The starting design was a 115-residue nanobody, modelled against the strands and loops of a NifB/NifX family molybdenum-iron cluster-binding protein from Heimdallarchaeum.

Target sequence: MKIGIPIDERSEDAPISSRFGRALYYLIYDLETKKYEYHENPSAMARGGAGVKASEFLASQGVKAVIAPRVGPNAEQVLRTSNITIYKGQIEPWKNLIEKLEKNKIKTV

Starting nanobody: EVQLVESGGGLVQAGESLRLSCAASGSISSALLVGWYRQPPGKQREGVAAILKDGVLLYAESVKGRFAISKANAKNTVYLQMNSLRPEDTAVYYCKVQLRGGEYWGQGTQVTVSS

This is the structural model for those sequences.
Amino acid sequence: MKIGIPIDERSEDAPISSRFGRALYYLIYDLETKKYEYHENPSAMARGGAGVKASEFLASQGVKAVIAPRVGPNAEQVLRTSNITIYKGQIEPWKNLIEKLEKNKIKTV
Amino acid sequence: EVQLVESGGGLVQAGESLRLSCAASGSISSALLVGWYRQPPGKQREGVAAILKDGVLLYAESVKGRFAISKANAKNTVYLQMNSLRPEDTAVYYCKVQLRGGEYWGQGTQVTVSS
């Protein structure tokens, strides 16, 4: 199961970004293999629709859940239509949020 | 707190070039993003170009191949070279610096491109 997380720097202690659609990168973490990778967000500079484009990108990567502090209504609609679960994470290092998710300590939206 | 001051704006004719500068009051070497945004008359602010911390360059589709962003960390300065200017490039241009603790904006510099 792959988890998508918006971040603004490529590091293991990076806090999640306050912006879902305009985050500078997405971290994609595989819960089964414990492998992860960073993806630059080409839509960070988009004139409009950044959240929708980000949602479509994450779906195309096989993401099944996201952890974000907030998600706009248009992005939320795309994520739900793609059967992607939305977890509401506080702004803290993404590794901490992965640990909380594995312990069922993050509420869904 | 980082203060940003843009300069280099002005009135030019279509097809001409301008170079914008943004002087930062503090170090930009650790910035997550340094970039340029613009607000055309009667429209919302939109992204133009950015440099990410890892060196990745981002450009709006409408400026690719015409604009070039650069920075000089030693001078705490971000530049935007604008070539082949069009009337549609008319806007107030803002510098942005994003740090882990927040983002900062300049006051803007006007660029007007006449036909």

All structures, and all verdicts on whether a swap strengthened, weakened or preserved binding, were computed rather than measured. Residues were numbered sequentially along each chain, not by an antibody scheme.

The binder's Leu33 and Leu52 rested on the target's Leu24, while its Tyr37, Ala50 and Leu58 gathered around the target's Met45. Salt bridges ran from binder Glu46, Asp54 and Glu103 to target Arg47, Arg10 and Arg19, respectively. Each round altered the best design so far, called the incumbent.

The first round tried L33V in CDR1, and predicted binding was far weaker. Leucine had lain against the target's strand residue Leu24, but with valine the nanobody could not be placed reliably. The shorter side chain probably failed to reach this hydrophobic partner.

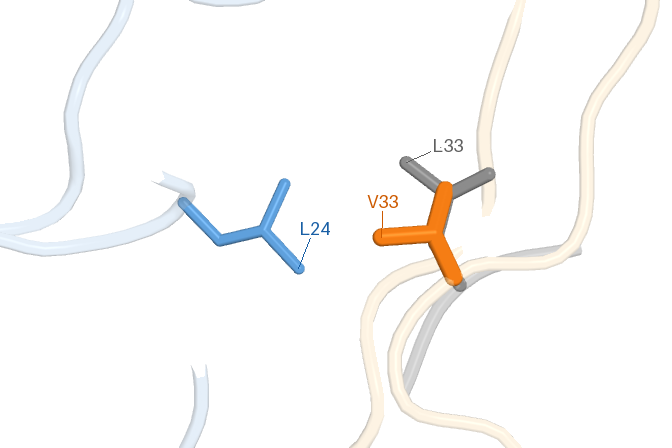
L33V near target Leu24, overlaid on the earlier pose, with the old side chain gray, the new one orange and the target blue. In every panel, a dashed line is a polar contact in that particular model; only those that persist from model to model count as bonds in the text.

V56T, in CDR2, left predicted binding about the same. Valine had leaned on the target's Glu40, and the similarly sized threonine made a hydrogen bond to it. That bond may only have repaid the cost of taking both groups out of water. The starting design remained the incumbent.

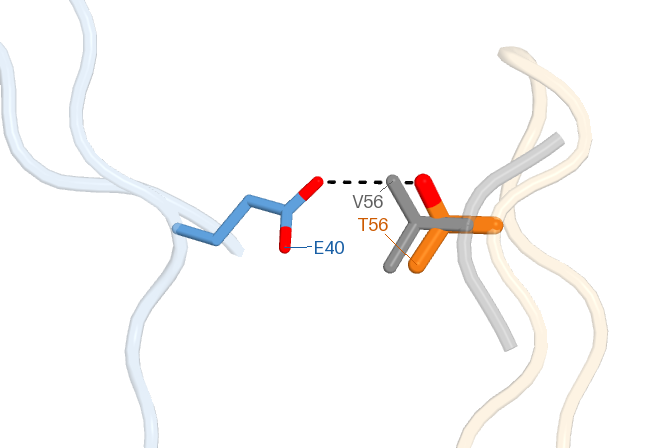
V56T beside target Glu40.

With R100Y in CDR3, predicted binding became stronger. Arginine had formed salt bridges with the target's Glu9 and Asp13. Tyrosine hydrogen-bonded to Glu9 and lay against both it and Pro15, while the binder's Lys53 gained a salt bridge to Glu9. Binder Asp54 lost some contact with target Tyr25 but also its closeness to the like-charged Glu40. A ring with a polar tip seemed to suit this loop better than a flexible charge, and the swap was kept.

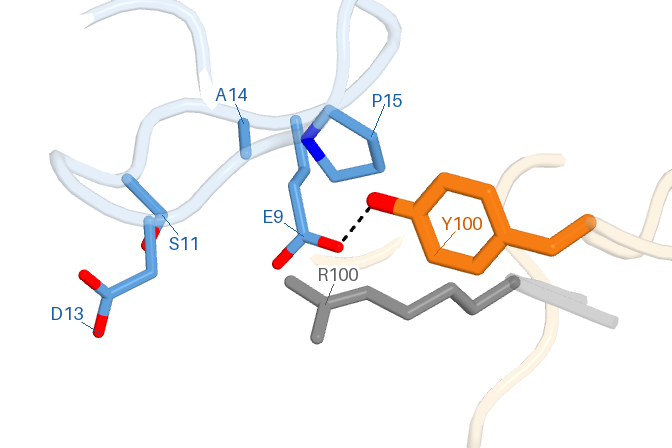
R100Y among target Glu9, Asp13 and Pro15.

The next round, V56Y, also gave stronger predicted binding. In the incumbent, valine only grazed the target's Arg10, Tyr25 and Glu40. Tyrosine settled against Glu40, and the binder's Gln98 gained a hydrogen bond to target Arg19. The larger side chain plausibly filled space that valine had left open, and it was carried forward.

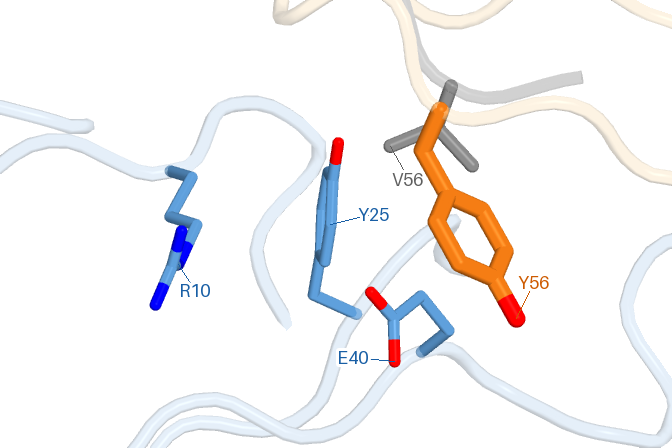
V56Y with target Arg10, Tyr25 and Glu40.

E103D in CDR3 strengthened predicted binding and joined the incumbent. Both acids formed a salt bridge with the target's Arg19, so the contacts alone did not explain the gain. Aspartate, one methylene shorter, may have given up less freedom in making the same pair.

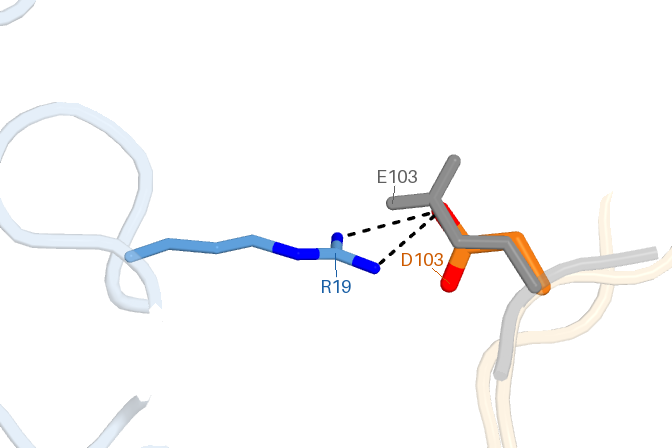
E103D opposite target Arg19.

Y100R restored the original arginine, and predicted binding was much weaker. Tyrosine had supplied a hydrogen bond to the target's Glu9 and a surface for Pro15; without it, no dependable binding arrangement emerged. The ring appeared to help seat CDR3, and it stayed.

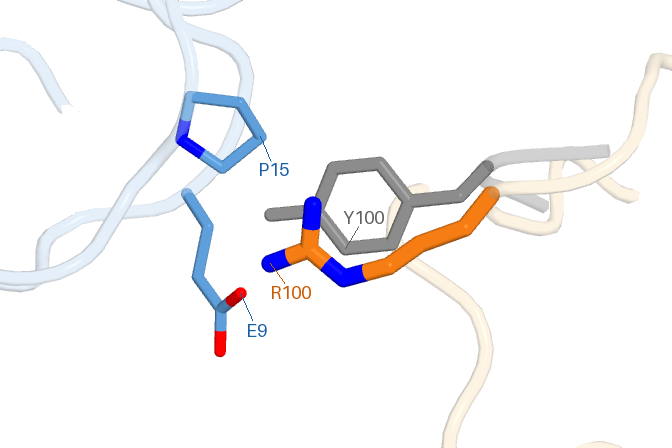
Y100R overlaid on the earlier pose, near target Glu9 and Pro15.

Far weaker predicted binding followed G101Y, at the neighbouring CDR3 position. Neither residue made steady contact with the target, so the contacts offered no explanation. Glycine can adopt backbone angles that other residues resist, and the loop may have needed that freedom.

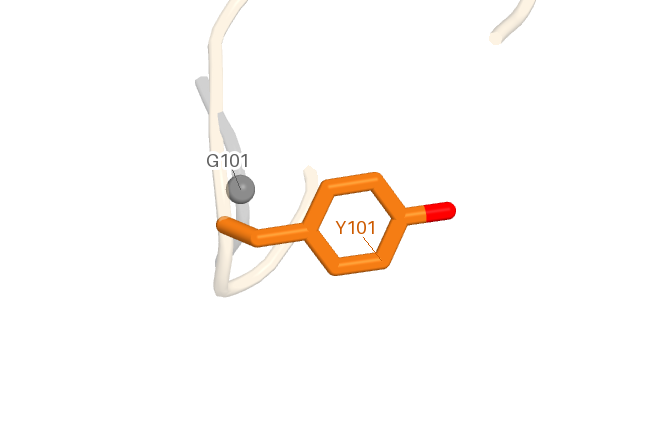
G101Y, with no target residue close enough to be drawn.

D103W weakened predicted binding sharply. Aspartate had paired with the target's Arg19, whereas the tryptophan variant had no trustworthy placement. Loss of the charge, the added bulk or both could have been responsible.

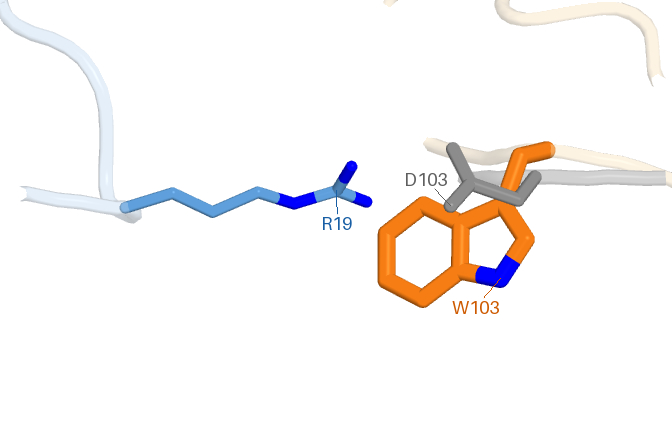
D103W overlaid on the earlier pose, beside target Arg19.

In CDR2, L58Q made predicted binding far weaker. Leucine had lightly brushed the target's Asn41 and Met45, and glutamine formed a hydrogen bond to the backbone of Asn41. The new bond apparently could not compensate for putting a polar amide near the hydrophobic methionine.

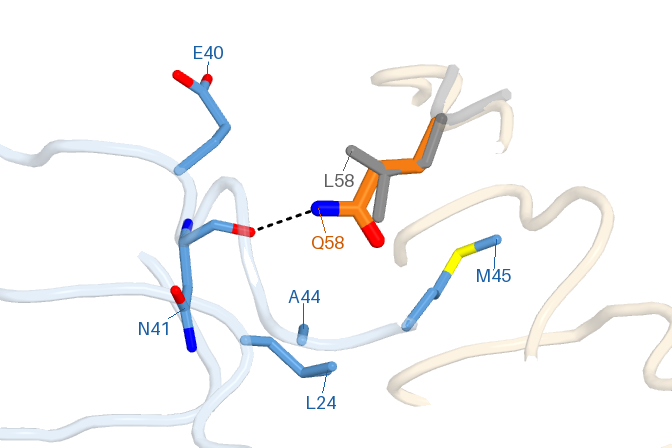
L58Q with target Asn41, Met45 and their neighbours.

Predicted binding was also much weaker after Q98D in CDR3. Glutamine had hydrogen-bonded to the target's Arg19, and the variant could not be positioned with any certainty. Although an acid can pair with arginine, aspartate may have been too short here, or been repelled by the target's nearby Asp8.

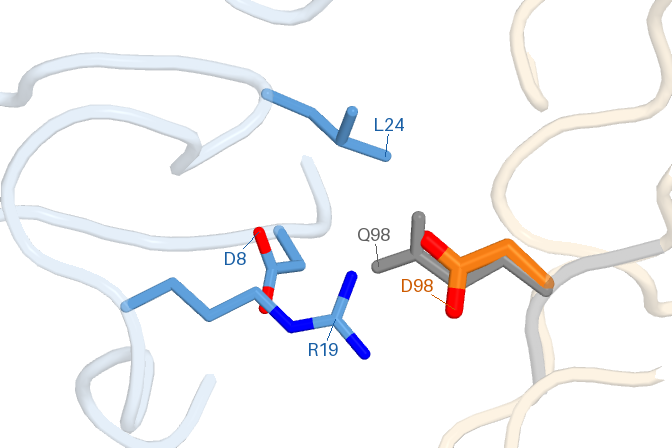
Q98D overlaid on the earlier pose, with target Asp8, Arg19 and Leu24.

The swap Y56K brought a large drop in predicted binding. Lysine kept tyrosine's contact with the target's Glu40 and added a salt bridge, while the binder's Tyr37 lost contact with target Met45. An exposed charge pair was perhaps worth less than the broad, rigid ring, and the incumbent stood.

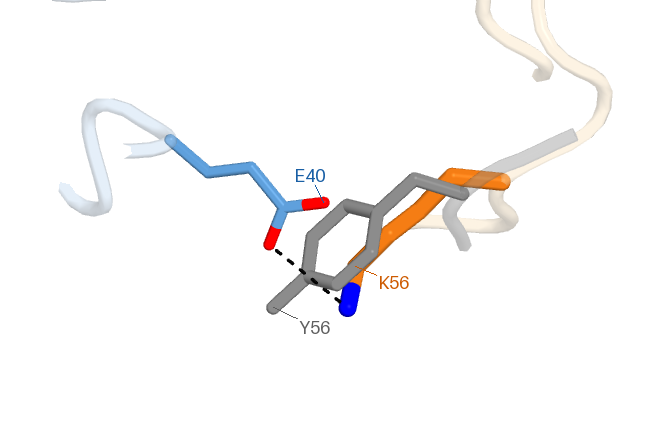
Y56K beside target Glu40.

L58M produced stronger predicted binding and became the new incumbent. Where leucine had only skimmed the target's Asn41 and Met45, methionine nestled against Met45, although the binder's Tyr37 lost its own contact there. Given the result with glutamine, this site seemed to reward a flexible side chain provided it was nonpolar.

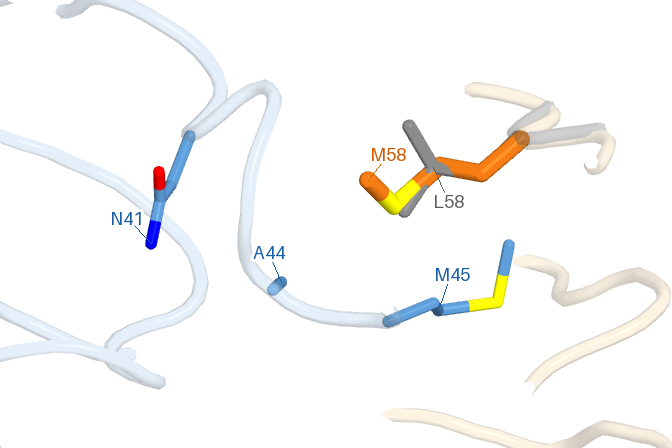
L58M with target Asn41, Ala44 and Met45.

Y100R was tried again, now alongside Met58, and predicted binding was weaker. Arginine made a salt bridge to the target's Glu9 in place of tyrosine's hydrogen bond and Pro15 contact. The binder's Lys53 let go of Glu9, and its Gly47 lost a backbone hydrogen bond to target Met45. New contacts from binder Leu32, Tyr37 and Leu52 apparently did not cover these losses, and tyrosine was retained.

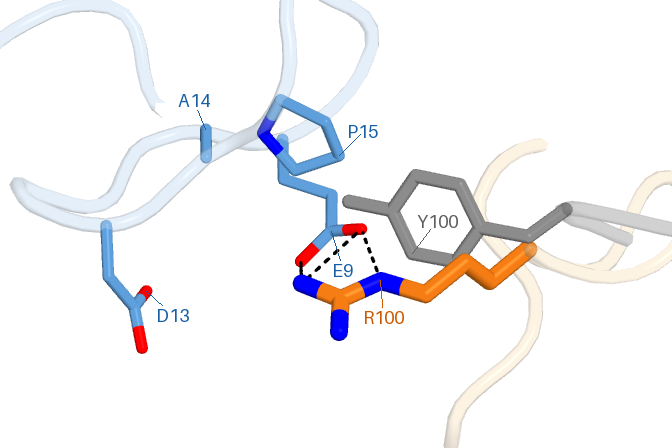
Y100R among target Glu9, Asp13, Ala14 and Pro15.

Predicted binding was essentially unchanged by Y59T in CDR2. Both side chains made only glancing contact with the target's Met45, suggesting that the ring contributed little. The binder's Tyr37 regained its Met45 contact without evident benefit, and the swap was not kept.

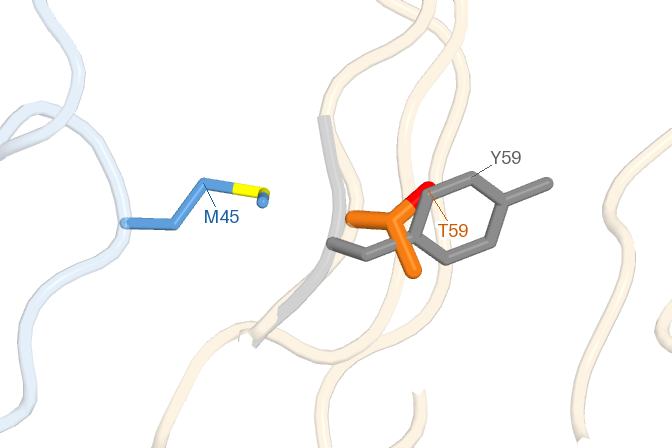
Y59T near target Met45.

L32V, in CDR1, left predicted binding far weaker. Leucine had rested against the target's loop residue Asp8, and the valine variant yielded no convincing complex. As at position 33, a shorter side chain branching close to the backbone probably lacked the reach.

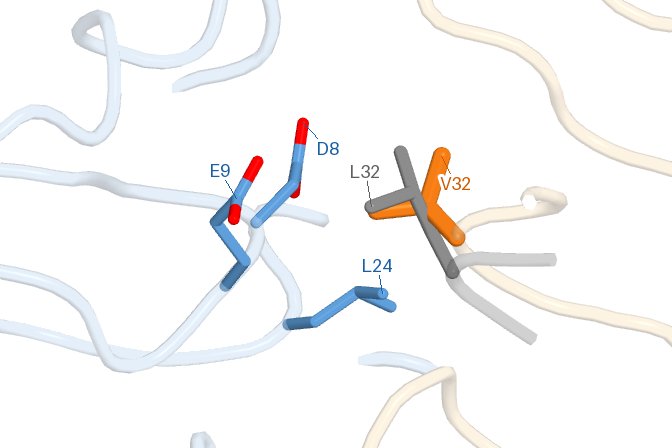
L32V with target Asp8, Glu9 and Leu24.

Y59F made no appreciable difference to predicted binding. Phenylalanine, like tyrosine, scarcely met the target's Met45, and binder Tyr37 again recovered its contact there. The hydroxyl seemed dispensable, but the incumbent was not displaced.

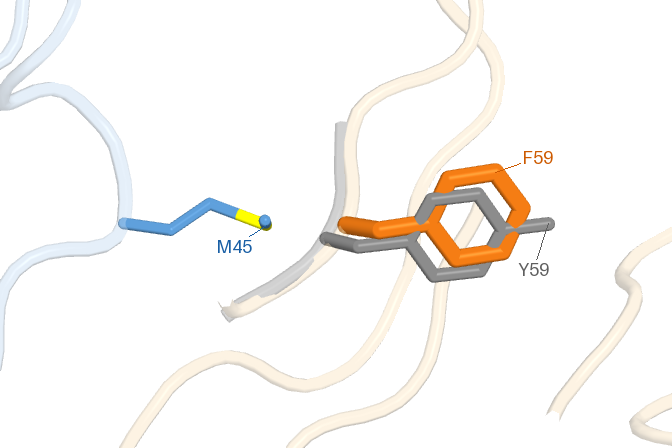
Y59F near target Met45.

With D54L in CDR2, predicted binding was much weaker. Aspartate had fitted against the target's Arg10 and Tyr25, forming a salt bridge with the first and a hydrogen bond with the second. Leucine could make neither bond, and the variant found no reliable position. Those bonds probably outweighed any repulsion between the aspartate and target Glu40.

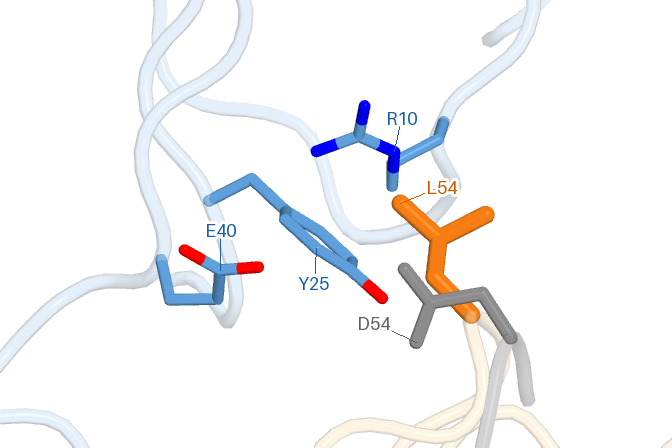
D54L overlaid on the earlier pose, with target Arg10, Tyr25 and Glu40.

The best design overall carried V56Y, L58M, R100Y and E103D. Its interface was modelled with confidence, and its predicted binding was far stronger than that of the start.

Final nanobody: EVQLVESGGGLVQAGESLRLSCAASGSISSALLVGWYRQPPGKQREGVAAILKDGYLMYAESVKGRFAISKANAKNTVYLQMNSLRPEDTAVYYCKVQLYGGDYWGQGTQVTVSS

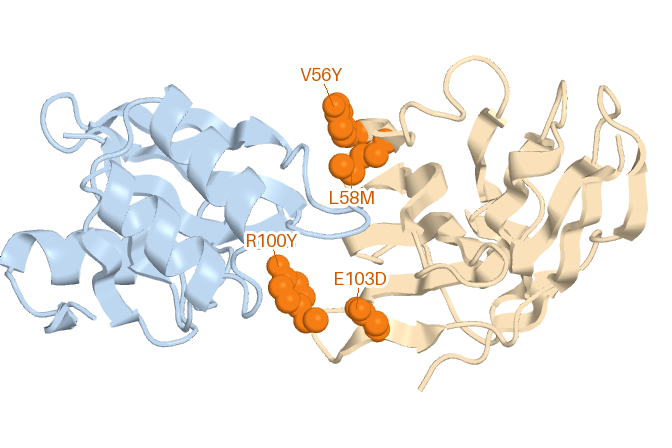
The final complex, with the target pale blue, the binder pale orange and the side chains that differ from the start as orange spheres.

Against this target, the predictions favored a binder that met the loop arginines with acids: Asp54 for Arg10, Asp103 for Arg19 and the untested Glu46 for Arg47. They also favored side chains with enough reach and surface to lie snugly on the target: Leu32 on Asp8, Leu33 on Leu24, Tyr56 on Glu40, Met58 on Met45, and Tyr100 on Pro15 with a hydrogen bond to Glu9. The binder's Gln98 and Gly101 were best left alone, on the evidence of one swap each, whereas position 59 tolerated both replacements.

The changes to avoid were shortening the CDR1 leucines, replacing the paired acids with hydrophobic residues, and trading a ring or nonpolar side chain at 56, 58 or 100 for a charge or an amide. A new salt bridge or hydrogen bond was not, by itself, enough to make predicted binding stronger.